The surface this binder covered was mostly helical and largely nonpolar, with a few charged side chains along its margin. It belongs to a magnesium chelatase ChlI-like catalytic domain-containing protein from an unclassified Mycolicibacterium, and the sequence used may be just one domain. Every structure and outcome here was computed, and none rests on a binding measurement.

Target: MGLLASLPGRSALWHATVQAVARSAIAGGRLLLFGPAGSGKTVLAEAVVDWLNNQARVSASEQRCAARLVDDIDVQSRPDADLLRTRLEAGSQLLTVATTEGLTTADLDDRLLGEFEHVVGVPDLSRRPDDIADIAAQVVSRITDGRAALTR

Starting 72-residue minibinder: PTPRERLKANLREAIRYIRQVLGEDDPDANALQRFLDEPPPEGETDEEFFRKAMEGFDRLIKSLRRYKRRRQ

At the start, the binder's helix 1 lay along target P129, A133, A137 and V140, while helix 3 covered target L125, S126, I132, V139 and I143. Each trial made replacements in the best binder so far, the incumbent, and was compared with it.

Trial 1, N10Q/Q20T, made the modelled interaction weaker. Binder N10 had rested on target P129 and hydrogen-bonded to D130, and binder Q20 had hydrogen-bonded to target T151. Lengthening one side chain and shortening the other may have spoiled those bonds, but the variant could not be placed reliably on the target.

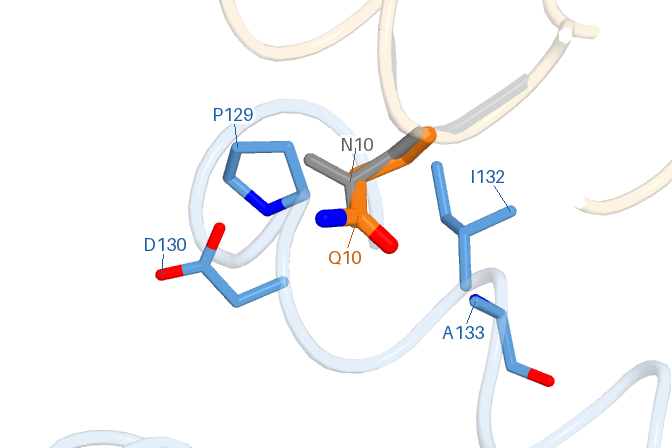
N10Q laid onto the earlier pose near target P129, D130, I132 and A133, with the old side chain gray, the new one orange and target residues blue. Here and below, any dashes link polar atoms that lie close in one sampled model; the text goes by what most predictions agree on, which may be fewer bonds.

With E13A/R65S in trial 2, predicted affinity decreased. Binder E13 had touched target A133 and formed a salt bridge with R152, which alanine cannot do. Binder R65 had no regular partner, so E13A was the likelier cause, though no dependable pose emerged to check this.

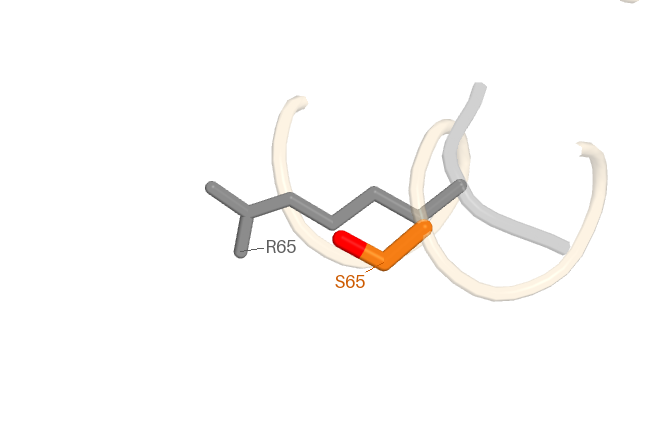
R65S, with no target residue near enough to be drawn.

Trial 3 tried N10L/Q20K and gave a predicted loss. Leucine cannot hydrogen-bond to target D130, and lysine swapped the amide facing target T151 for a positive charge. The binding mode became uncertain, and either replacement could have been responsible.

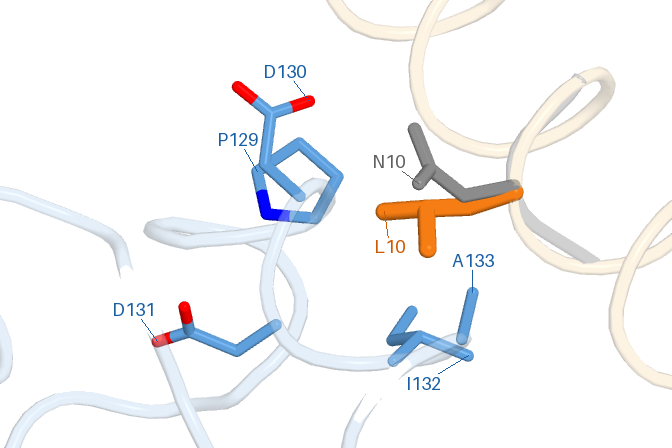
N10L laid onto the earlier pose, beside target P129, D130 and I132.

In trial 4, F50T made the modelled interaction stronger. The phenylalanine on helix 3 had leaned on target S126, which threonine only grazed. The binder shifted, its R6 gaining a salt bridge to target D130 and its Q20 settling against T151. A bulky ring beside that small serine may have prevented a better overall fit. This variant became the incumbent.

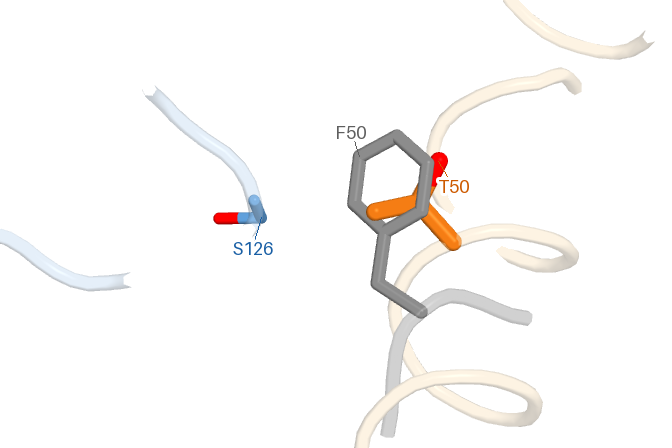
F50T next to target S126.

Predicted affinity fell in trial 5 with Y17L/F57Q. Binder Y17 had sat on target A137, and binder F57 on L125 and I132. No convincing pose remained, but a polar glutamine would be expected to suit those aliphatic side chains poorly.

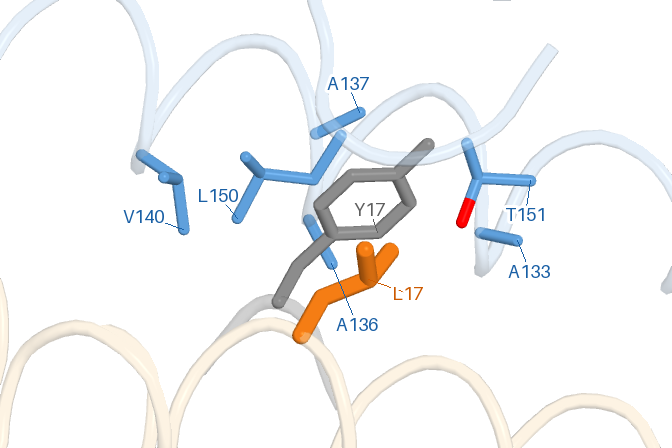
Y17L among target A133, A136, A137 and V140.

Trial 6, E13W/R71F, weakened the modelled interaction. Binder E13 had been against target A133, while binder R71 had no lasting contact. Tryptophan may have been too bulky there, although the unresolved pose left the roles of the two new aromatics unclear.

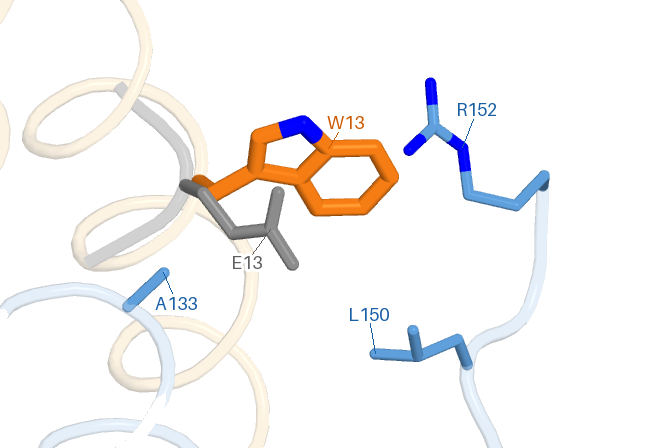
E13W near target A133, L150 and R152.

Q20K/K68L brought a large predicted loss in trial 7. Binder Q20 had lain against target T151, and binder K68 against I143, presumably through its hydrocarbon stem. Leucine looks a reasonable partner for isoleucine, yet no trustworthy pose was found. Q20K had now appeared in two losses, though never alone.

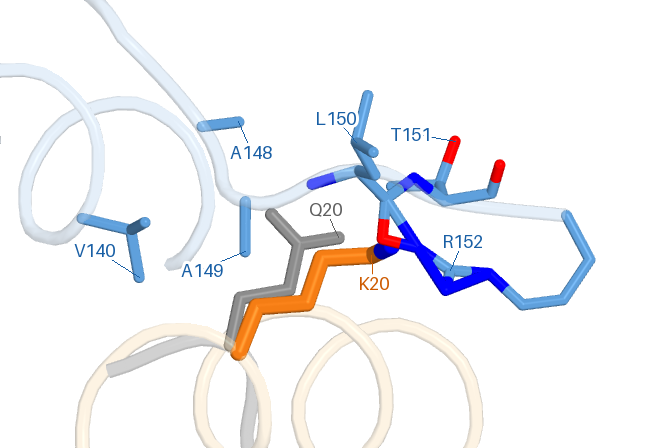
Q20K laid onto the earlier pose, near target V140, L150, T151 and R152.

Trial 8, R69P, left predicted affinity about the same. Binder R69 had no consistent contact. Proline just brushed target I143, and neighboring binder K68 lost its hold on that residue. Proline usually disrupts helices, but was perhaps tolerated so near the chain's end. The incumbent stayed.

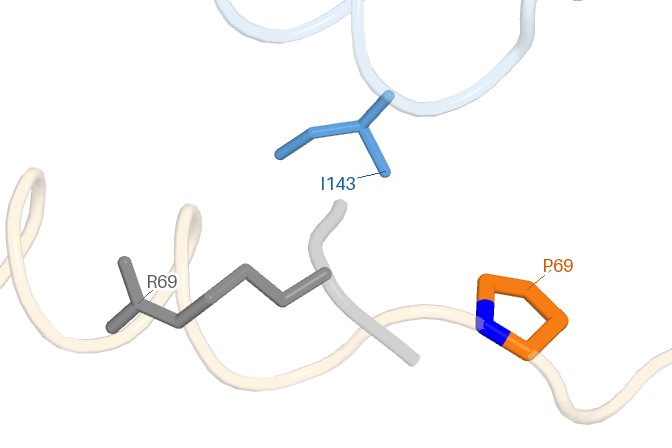
R69P near target I143, with the old binder laid onto the new pose.

K62I in trial 9 also made little predicted difference. The lysine had only skimmed target E101, and isoleucine found no stable partner, suggesting a peripheral position. Binder M54 picked up target S126 while binder Q20 let go of T151. The replacement was not kept.

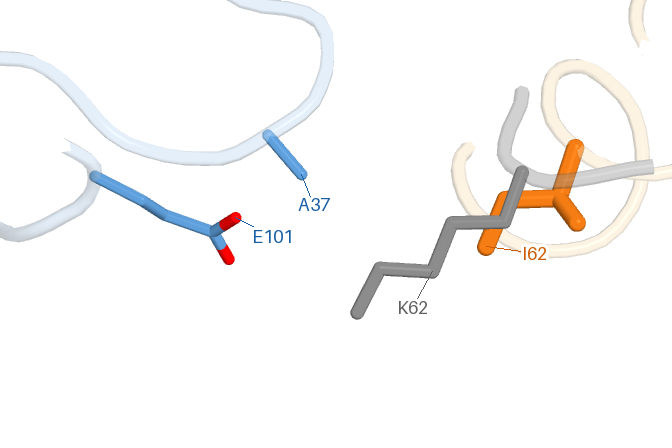
K62I with target A37 and E101.

Trial 10 combined N10L/D58N, and the modelled interaction got much weaker. Binder N10 had nestled against target P129 and I132. Binder D58 had touched target A37, close to the like-charged E101. Neutralizing that aspartate should have eased repulsion, so suspicion fell on N10L, although there was no reliable pose to confirm it.

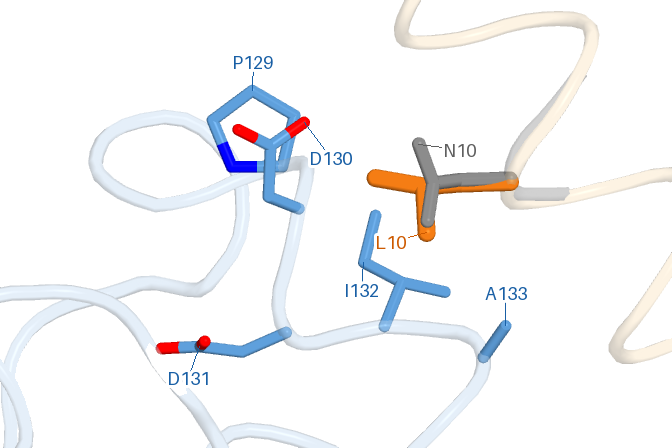
N10L laid onto the earlier pose, with target P129, D130, I132 and A133.

Predicted affinity dropped sharply with K62R/K68Y in trial 11, and the binder's placement became doubtful. Arginine preserved the charge near target E101 at a position that had already tolerated isoleucine. That pointed tentatively to the tyrosine, which displaced the flexible lysine lying on target I143.

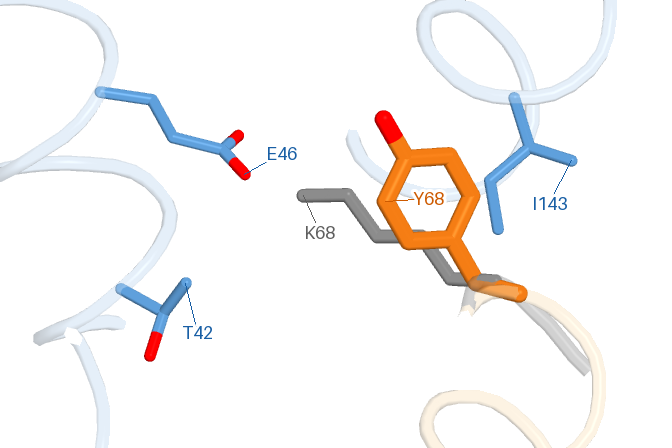
K68Y laid onto the earlier pose, near target T42, E46 and I143.

Trial 12, Y17L/D58L, produced a predicted gain. Where tyrosine had contacted target A137, leucine reached both A136 and A137, a good nonpolar match for small methyl groups. Binder L58 only lightly met target A37 and G38, but removed the negative charge near E101. Binder M54 also gained target S126, while binder Q20 lost T151.

Neither replacement could take sole credit, but the pair became the incumbent. Y17L's presence here also made F57Q the stronger suspect in trial 5.

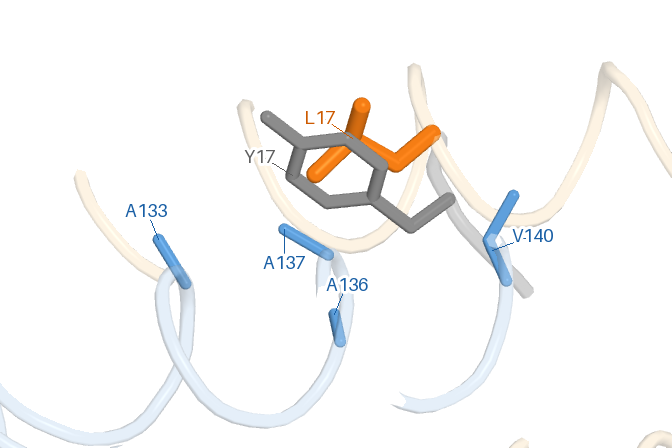
Y17L against target A133, A136, A137 and V140.

In trial 13, A14L/K68R weakened the modelled interaction greatly. Binder A14 had been just within reach of target I132 and A136, where leucine may not have had room. Arginine kept the charge of binder K68 but changed the shape presented to target I143. With the pose undetermined, the effects could not be separated.

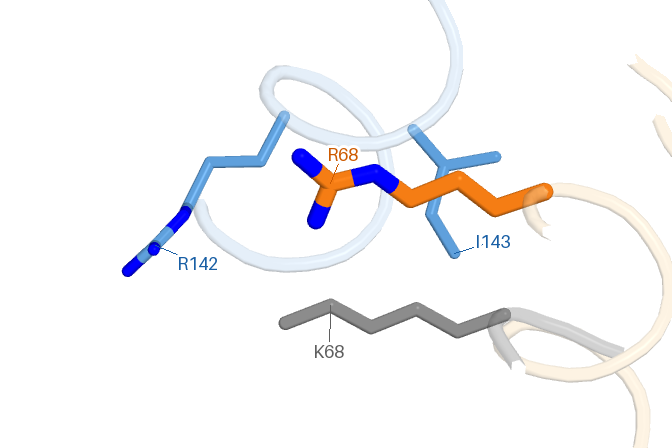
K68R beside target R142 and I143.

A steep predicted loss followed L17F/K68L in trial 14. A rigid ring replaced the leucine fitted against target A136 and A137, and the lysine on target I143 was removed. No credible pose survived. Since tyrosine had been accommodated at binder position 17 earlier, ring size alone was an incomplete explanation.

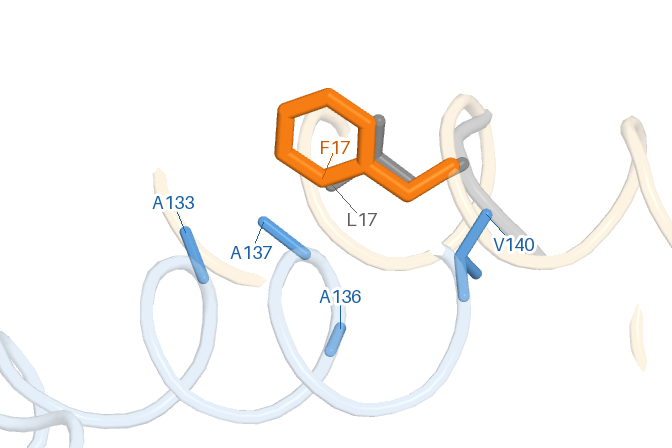
L17F facing target A133, A136, A137 and V140.

Trial 15 introduced L7V/L11A in helix 1, and predicted affinity increased. Binder L7 had been in marginal contact with target P129 and I132, whereas valine sat firmly on P129. Alanine gave up most of the contact binder L11 had made with I132. Meanwhile binder N10 gained target I132, F57 gained I135 and L58 gained L125. Together, the smaller side chains probably let both helices settle closer. This became the incumbent.

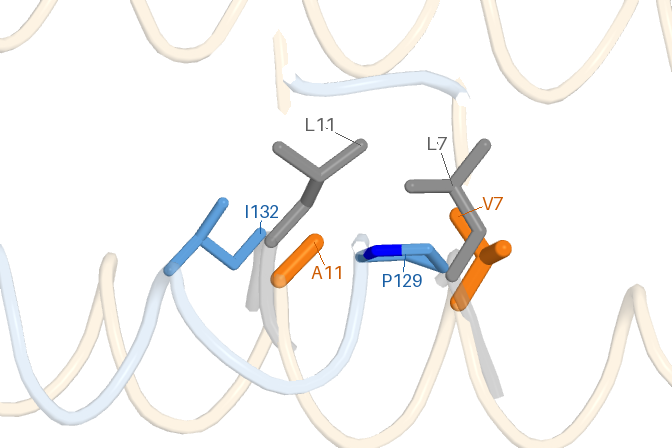
L7V/L11A with target P129 and I132.

With E13R in trial 16, the modelled interaction was essentially unchanged. Arginine touched target A133 as glutamate had, although it brought a positive charge near target R10. In this design, a long stem on A133 seemed to matter more than the charge at its tip. The incumbent was retained.

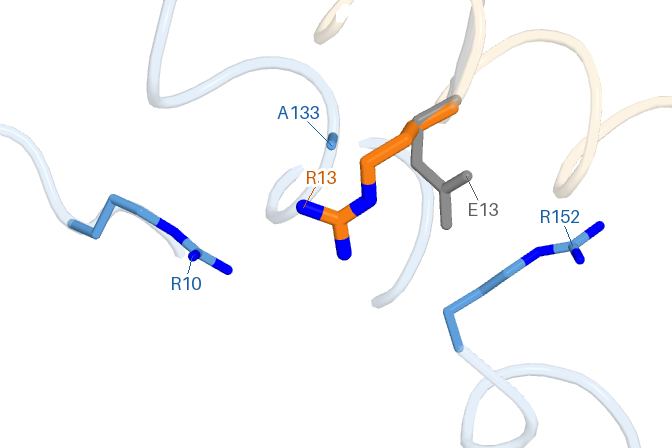
E13R near target R10, A133 and R152.

Trial 17, T50F/M54L, gave a large predicted loss. Binder position 50 contacted target S126 with either side chain. Binder M54, however, had spanned target L125, S126, P129 and I132, and leucine kept only L125 and S126. Binder L58 also lost target L125, though binder R6 gained P129. Leucine probably lacked methionine's reach, but restoring the phenylalanine disfavored in trial 4 may have contributed too.

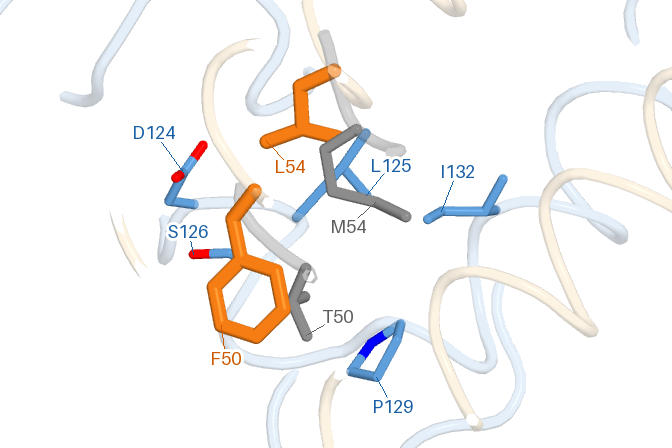
T50F/M54L with target L125, S126, P129 and I132.

The best design overall was therefore the one from trial 15, carrying L7V/L11A/Y17L/F50T/D58L. Its predicted binding was far stronger than that of the start, and its interface was modelled with confidence.

Final binder: PTPRERVKANAREAIRLIRQVLGEDDPDANALQRFLDEPPPEGETDEEFTRKAMEGFLRLIKSLRRYKRRRQ

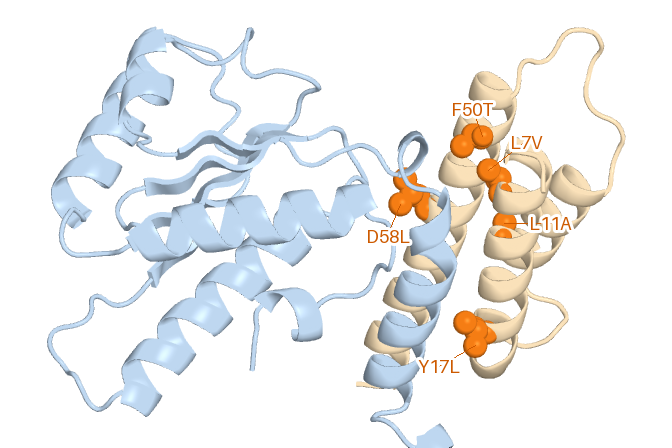
The final complex, with the target pale blue, the binder pale orange and side chains differing from the start as orange spheres.

For this target, the predictions favored close nonpolar packing from two helices. On binder helix 3, that meant a long, flexible M54 and an aromatic F57 over target L125 and I132, an uncharged L58 by G38 and L125, and L64, Y67 and K68 around I143. On binder helix 1, it meant aliphatic side chains: V7 on target P129, L17 and I18 on A137 and A136, and V21 on V140. The polar anchor was target D130, held by a salt bridge from binder R6 and a hydrogen bond from N10. Binder position 13 accepted a long side chain of either charge.

The predictions argued against extra bulk at binder position 50 and, less directly, at 7, 11 and 14, as well as against a polar residue at 57 or an acid at 58. Every variant replacing binder N10, Q20 or K68 also lost predicted affinity. Those replacements always came paired with another, and the Q20 and K68 contacts could be lost without a predicted penalty, so keeping these residues is a precaution rather than a demonstrated requirement.